# Side-chain changes in a minibinder against ClpS

The target is the ATP-dependent Clp protease adapter protein ClpS from a Deltaproteobacteria bacterium.

Target sequence: MQMASGGKKDNNRRDGERKEGIGVLEREKVNTKRPKLYRVILHNDDYTTQEFVTHVLVLFFHKSPTEAAHLMLQAHMTGIATIGVYTKDIAESKVNKVMDYARENEHPLLLSMEPDE

Starting minibinder sequence: GLPPLTPAEEEILEAVMRAMHDIFVERYGLEPLSEEEIEELFQYMLRIMREARRRGRRMDYFDAFMAALREFRAAR

The two are predicted to dock like this:
Amino acid sequence: MQMASGGKKDNNRRDGERKEGIGVLEREKVNTKRPKLYRVILHNDDYTTQEFVTHVLVLFFHKSPTEAAHLMLQAHMTGIATIGVYTKDIAESKVNKVMDYARENEHPLLLSMEPDE
Amino acid sequence: GLPPLTPAEEEILEAVMRAMHDIFVERYGLEPLSEEEIEELFQYMLRIMREARRRGRRMDYFDAFMAALREFRAAR
Repeated sequence: MQMASGGKKDNNRRDGERKEGIGVLEREKVNTKRPKLYRVILHNDDYTTQEFVTHVLVLFFHKSPTEAAHLMLQAHMTGIATIGVYTKDIAESKVNKVMDYARENEHPLLLSMEPDE
Repeated sequence: GLPPLTPAEEEILEAVMRAMHDIFVERYGLEPLSEEEIEELFQYMLRIMREARRRGRRMDYFDAFMAALREFRAAR
């Protein structure tokens, strides 16, 4: 009873598919910078009506009537008020949209934005 | 005349009046009003704003508050 079973290990694996460079699979390095936030600033002026300011704060910034009243009065009394804090793209969009709306309604309302530091 | 105040505009007007009351109490020595008195003051302010709009005038909220407060105090 002779059994000869010689299995020489053979490389039976074909060349696999070549993968693209690991750039796609490489995890984006963790960016040590967090997204910057910007505060949107309401500026008082002698020509934009208090009614229009409160309307804008409710309509575009989703403030409650109470919040809008306090922001409007703060700007009236001290010259400025911070409306809110947003990412850069959102702050730019809101500032531009609101100032365009103000011009359409013949108000010289000024909003600005600056880094929230 | 200007269009009448809408209900939404009246809600905002009341919020402004209440904020001004708080500021006058804190900074200008106004004696705090009761809720009933605040509601009465609001009715003065609302009437003043409505009359101004009927005459085509857009009255500053601060001026309307001061006029309302003057009438409220004179009635006492």

Every structure and binding outcome described here comes from computation, not from experiment.

## Trial 1: Binder position 11

Threonine goes in place of Glu11, a residue of the binder's first helix that rests against the target's Pro65. Predicted affinity is essentially unchanged, and the parent sequence, meaning the best design so far, stays as it is. Threonine also reaches Pro65, which suggests that this contact does not need glutamate's charge or length.

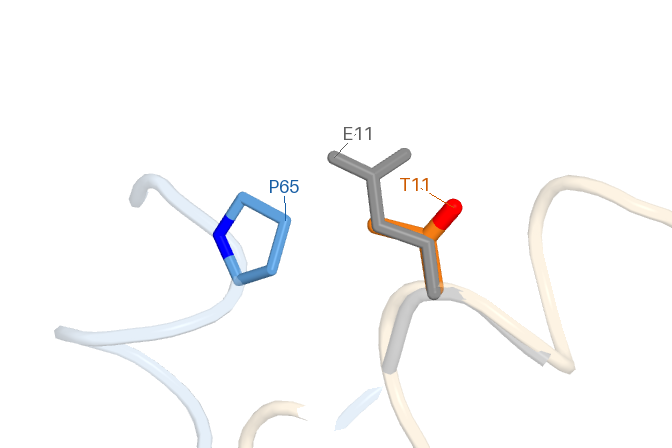
Threonine in place of Glu11 near Pro65, with the old side chain gray, the new one orange and the target blue, as in all the close-ups. These views use one predicted model apiece and draw its polar contacts as dashes; the text follows the consensus of the predictions, so the two can differ.

## Trial 2: Binder position 60

The mutation is leucine in place of Asp60, a loop residue just before the binder's third helix that hydrogen-bonds to the target's Gln50. The variant scores far below the parent sequence and is dropped. No reliable bound arrangement emerges. Leucine resembles aspartate in shape, but its side chain cannot accept a hydrogen bond, so the lost polar link is a likely cause.

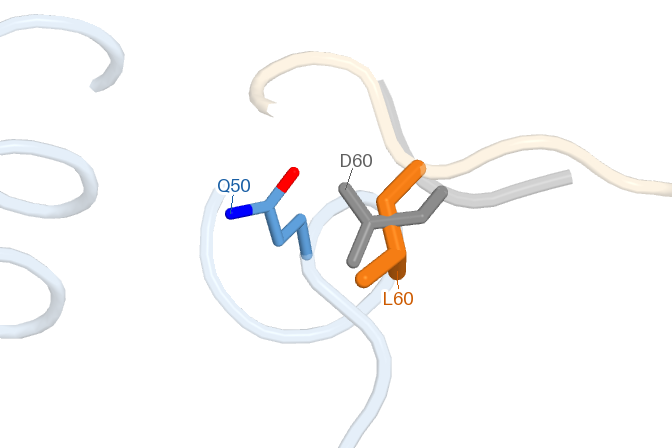
Leucine in place of Asp60, with the target's Gln50.

## Trial 3: Binder positions 19 and 53

This trial combines histidine in place of Ala19 with tyrosine in place of Arg53. Ala19, in the first helix, lies against the target's His70, while Arg53, in the second, forms a salt bridge with the target's Glu51.

Predicted affinity decreases sharply, and neither mutation is kept. The binder's placement becomes uncertain. Histidine may crowd a space suited to a methyl group, and tyrosine cannot supply the positive charge, but the two effects cannot be separated.

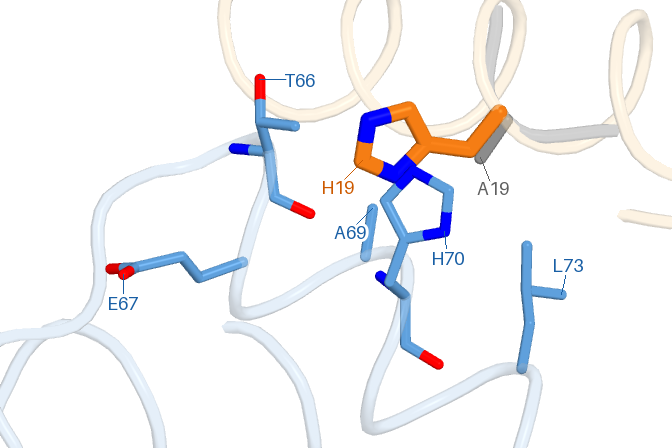
Histidine in place of Ala19, laid onto the parent's pose, with the target's Thr66, Glu67, Ala69, His70 and Leu73.

## Trial 4: Binder positions 53 and 61

Leucine in place of Arg53 is paired with aspartate in place of Tyr61. Arg53 is a salt-bridge partner of the target's Glu51. Tyr61, in the third helix, touches the target's Gln50, Glu51 and Met72 and hydrogen-bonds to Gln50 through the backbone.

The pair is predicted to be very harmful and is discarded. The model finds no convincing complex. Removing a positive charge and adding a negative one near Glu51 could both contribute, as could losing the aromatic ring.

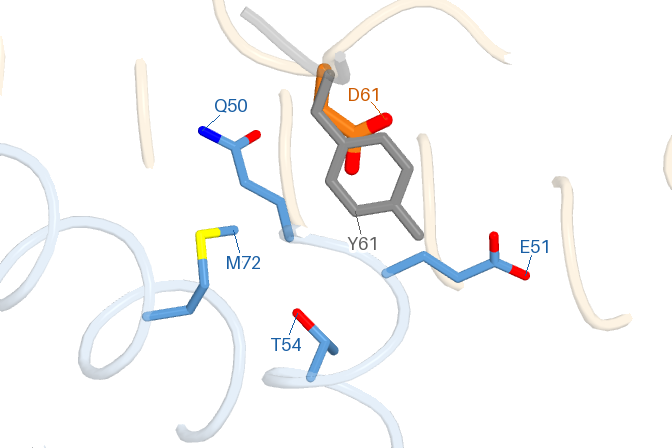
Aspartate in place of Tyr61, with the target's Gln50, Glu51, Thr54 and Met72.

## Trial 5: Binder position 11

Methionine is tried in place of Glu11, the neighbor of the target's Pro65. The change is predicted to be harmless but no improvement, so glutamate remains. Methionine only grazes the proline. With charged, small polar and nonpolar residues faring alike, this position appears to contribute little.

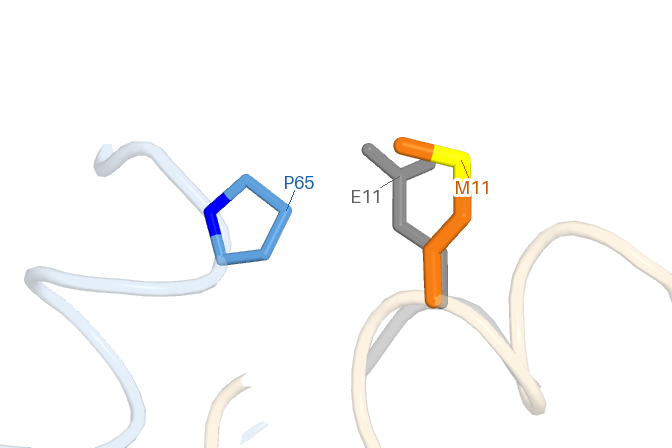
Methionine in place of Glu11, with the target's Pro65.

## Trial 6: Binder position 61

Glutamate in place of Tyr61 replaces the ring that meets the target's Gln50, Glu51 and Met72. This is computed to be strongly unfavorable, and the parent sequence stands. The variant has no dependable docking position. As a lone mutation, it shows that position 61 matters in its own right, probably because a carboxylate covers Met72 poorly and may repel Glu51.

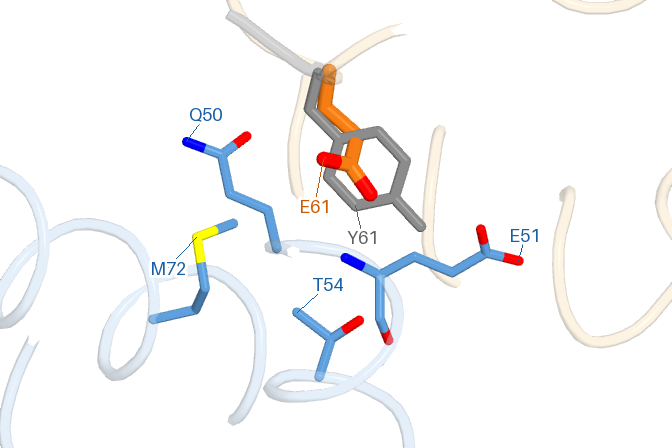
Glutamate in place of Tyr61, laid onto the parent's pose, with the target's Gln50, Glu51, Thr54 and Met72.

## Trial 7: Binder positions 27 and 61

The mutations are threonine in place of Arg27 and leucine in place of Tyr61. Arg27, in the first helix, has no persistent target contact, whereas Tyr61 lies against the target's Gln50, Glu51 and Met72.

The variant scores below the parent sequence and is set aside. Its binding geometry is unresolved. Leucine may be a poor substitute for a flat ring despite being hydrophobic, although the change at position 27 could share responsibility.

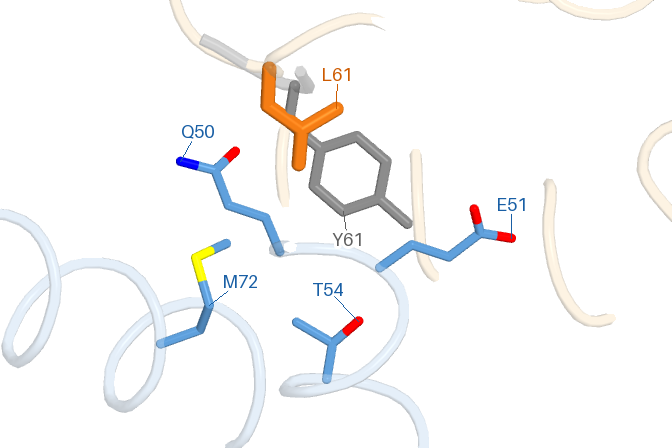
Leucine in place of Tyr61, laid onto the parent's pose, with the target's Gln50, Glu51, Thr54 and Met72.

## Trial 8: Binder position 5

Phenylalanine goes in place of Leu5, a loop residue near the binder's N-terminus with no lasting target contact. Predicted affinity increases, and the variant becomes the parent sequence. The new ring just brushes the target's Glu51, while the binder's Phe62 loses its backbone hydrogen bond to the target's Gln50. These contacts do not explain the gain.

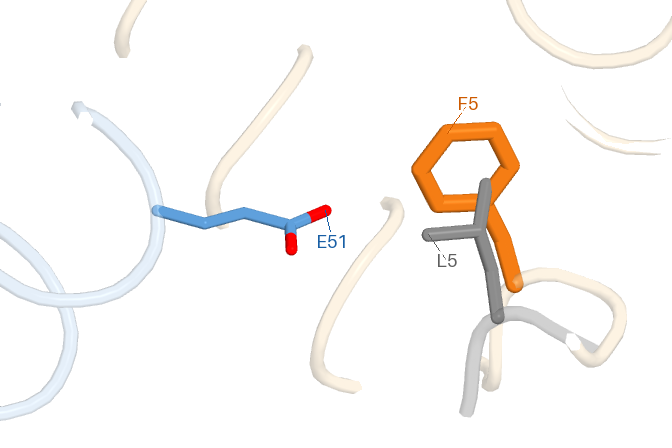
Phenylalanine in place of Leu5, with the target's Glu51.

## Trial 9: Binder position 15

Aspartate is introduced in place of Ala15, whose methyl group sits against the target's Pro65 from the first helix. The mutation is predicted to be severely harmful and is not retained. No trustworthy bound structure results. The space here is probably too tight for a larger side chain, and proline's nonpolar ring offers nothing to compensate a charge.

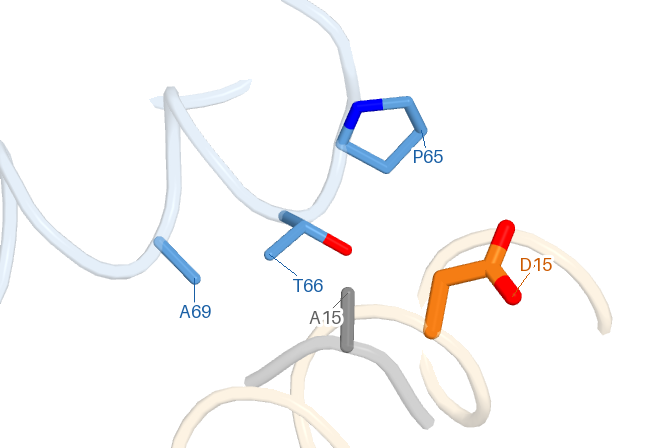
Aspartate in place of Ala15, with the target's Pro65, Thr66 and Ala69.

## Trial 10: Binder position 20

Leucine in place of Met20 alters a first-helix residue that contacts the target's Leu73. The variant scores far above the parent sequence and replaces it, carrying Phe5 along. Leu20 keeps the Leu73 contact, and the binder's Arg27 now reaches the target's Met77. The shorter, less flexible leucine may fit this hydrophobic surface more snugly and let the end of the helix settle against the target.

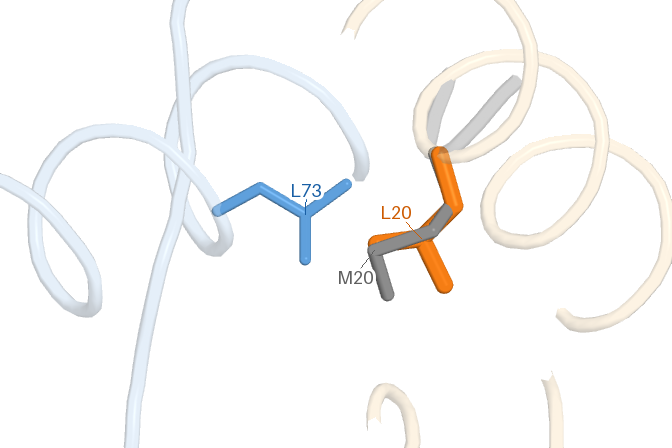
Leucine in place of Met20, with the target's Leu73.

## Trial 11: Binder positions 19 and 20

Glutamine in place of Ala19 comes with phenylalanine in place of Leu20. The old residues touch the target's His70 and Leu73, respectively. Predicted affinity decreases steeply, so both old residues stay. The complex can no longer be modelled with assurance. Enlarging two adjacent side chains may hold the helix away from the target, but neither mutation is tested alone.

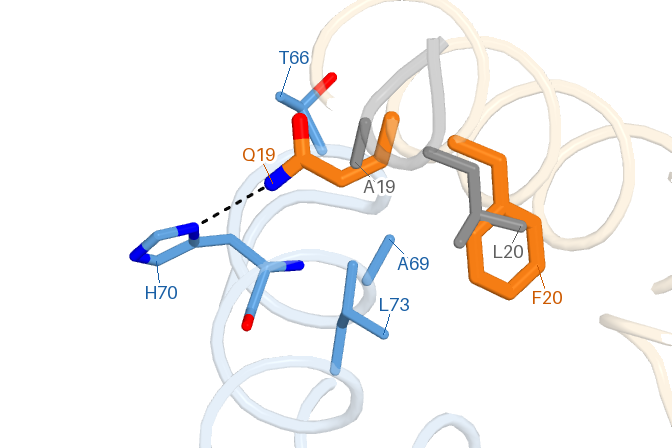
Glutamine in place of Ala19 and phenylalanine in place of Leu20, with the target's Thr66, Ala69, His70 and Leu73.

## Trial 12: Binder position 15

Here methionine stands in place of Ala15, beside the target's Pro65. The result is computed to be highly unfavorable, and alanine is retained. Methionine still touches Pro65, but the binder's Glu11 loses that proline and its Ile12 loses the target's Thr54. Since an uncharged residue also fares badly, bulk seems to be a problem in itself, probably by displacing the preceding turn of helix.

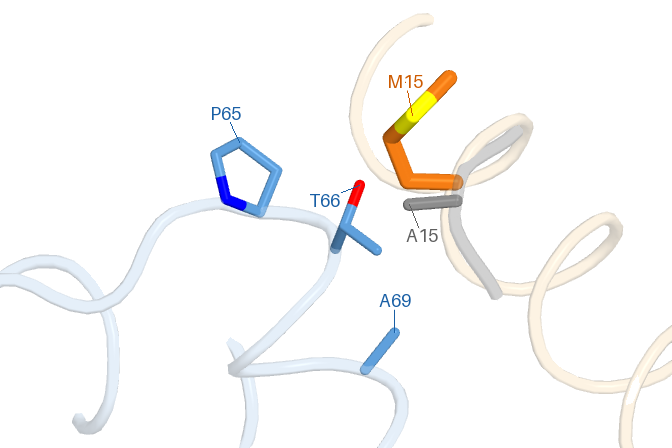
Methionine in place of Ala15, with the target's Pro65, Thr66 and Ala69.

## Trial 13: Binder position 61

The mutation is tryptophan in place of Tyr61, which in the current parent sequence contacts the target's Gln50 and Met72 and keeps its backbone hydrogen bond to Gln50. This variant scores far below the parent and goes no further.

Tryptophan preserves those interactions and also touches the target's Glu51, yet the binder's Glu11 parts from the target's Pro65. The larger ring may shift the binder's seating. Together with the earlier substitutions, this suggests a site that suits tyrosine's particular size and shape.

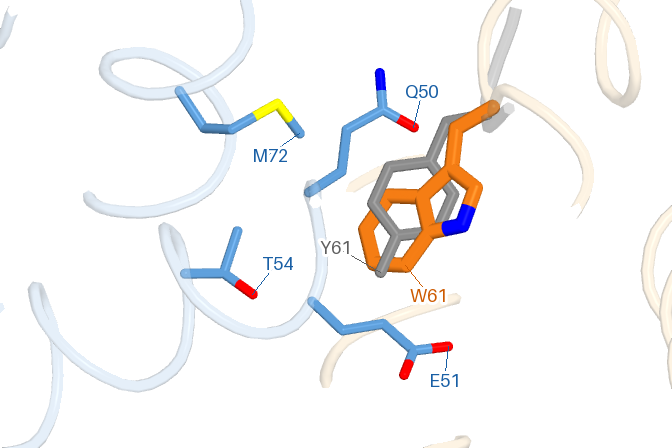
Tryptophan in place of Tyr61, with the target's Gln50, Glu51, Thr54 and Met72.

## Trial 14: Binder position 23

Glutamate goes in place of Ile23, a first-helix residue lying across the target's Leu73 and Met77. Predicted affinity decreases, leaving the parent sequence in place.

Glutamate keeps only the Met77 contact, and the binder's Phe62 loses its own contact with that methionine. Elsewhere, the binder's Ile12 and Tyr61 gain the target's Val58 and Glu51, respectively. These additions apparently do not repay putting a charge on a hydrophobic patch.

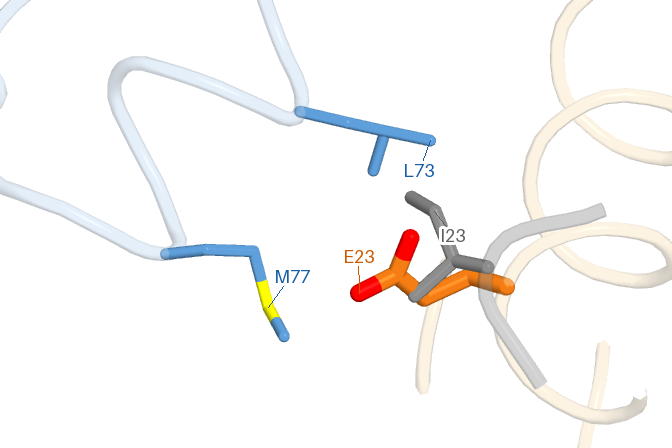
Glutamate in place of Ile23, with the target's Leu73 and Met77.

## Trial 15: Binder position 15

Glutamate is tried in place of Ala15, against the target's Pro65. The change is predicted to be very harmful and is rejected. The binder finds no well-defined position on the target. Like aspartate and methionine, glutamate is larger than alanine, so crowding is the simplest shared explanation.

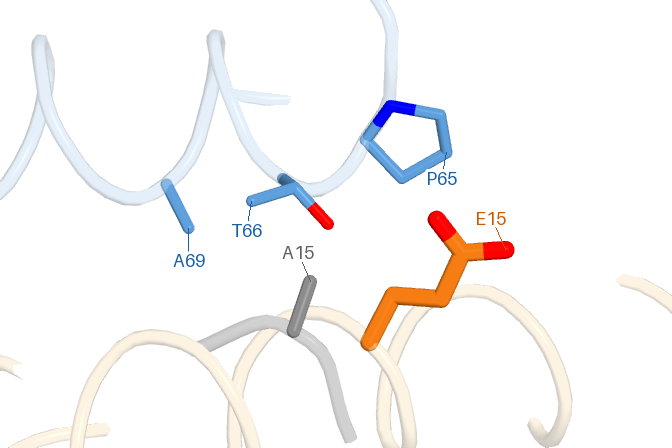
Glutamate in place of Ala15, with the target's Pro65, Thr66 and Ala69.

## Trial 16: Binder positions 17 and 49

This trial puts alanine in place of Met17, in the first helix, and leucine in place of Met49, in the second. Neither methionine consistently touches the target. The pair is predicted to be helpful, and both mutations enter the parent sequence.

The new residues make no regular target contact either, so direct interactions do not account for the gain. Both favor helices and might improve the binder's own fold, but their separate contributions are unknown.

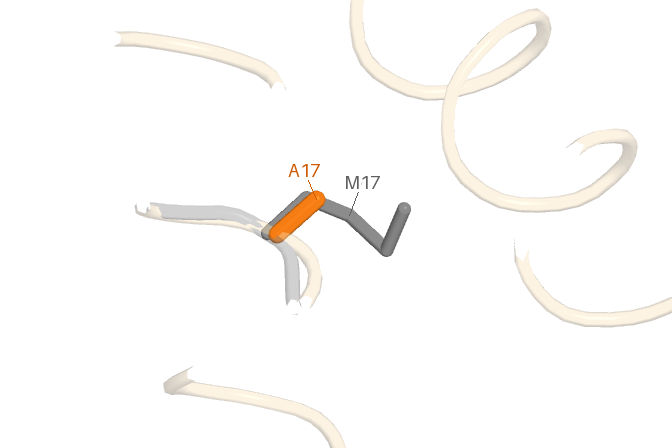
Alanine in place of Met17, with no target residue close enough to be drawn.

## Trial 17: Binder position 60

Isoleucine goes in place of Asp60, which now hydrogen-bonds to the target's Gln50 and His76. Predicted affinity decreases greatly, and aspartate stays. Isoleucine only skims those residues and bonds to neither. As with leucine, the likely cost is a nonpolar side chain facing partners that need a polar one.

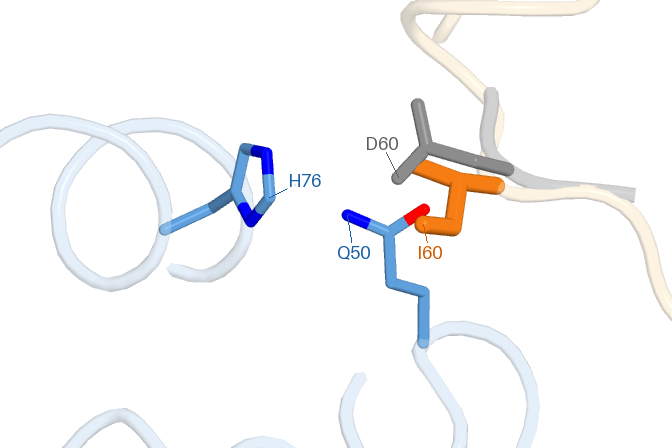
Isoleucine in place of Asp60, with the target's Gln50 and His76.

## The final design and what ClpS favors

The best design overall comes from trial 16. It carries phenylalanine in place of Leu5, alanine in place of Met17, leucine in place of Met20 and leucine in place of Met49. It scores far above the starting design, and its interface is modelled with confidence.

Final sequence: GLPPFTPAEEEILEAVARALHDIFVERYGLEPLSEEEIEELFQYMLRILREARRRGRRMDYFDAFMAALREFRAAR

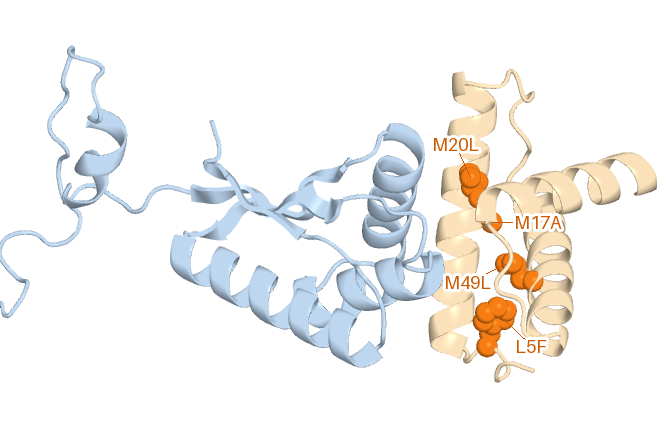
The whole final complex, with the target pale blue, the binder pale orange and the side chains that differ from the start as orange spheres.

The predictions favor a close-fitting, largely nonpolar first helix. The binder's Ala15 should stay small against the target's Pro65, and the same may hold for Ala19 against His70, though it is changed only in pairs. Leucine is preferred to methionine at binder position 20, against Leu73, and isoleucine to glutamate at position 23, against Leu73 and Met77. The binder's Ile12, Val16 and Phe62 extend this surface but are untested, while position 11 is tolerant.

Around the target's Gln50, the predictions favor binder Asp60 for hydrogen bonding and Tyr61 for a ring that also covers Met72. The binder's Arg53 and Arg58 form salt bridges with the target's Glu51 and seem worth keeping, although no trial isolates either. The changes to avoid are added bulk at binder position 15, nonpolar residues at 60, an acidic or oversized residue at 61, and negative charge on the target's Leu73 and Met77 patch.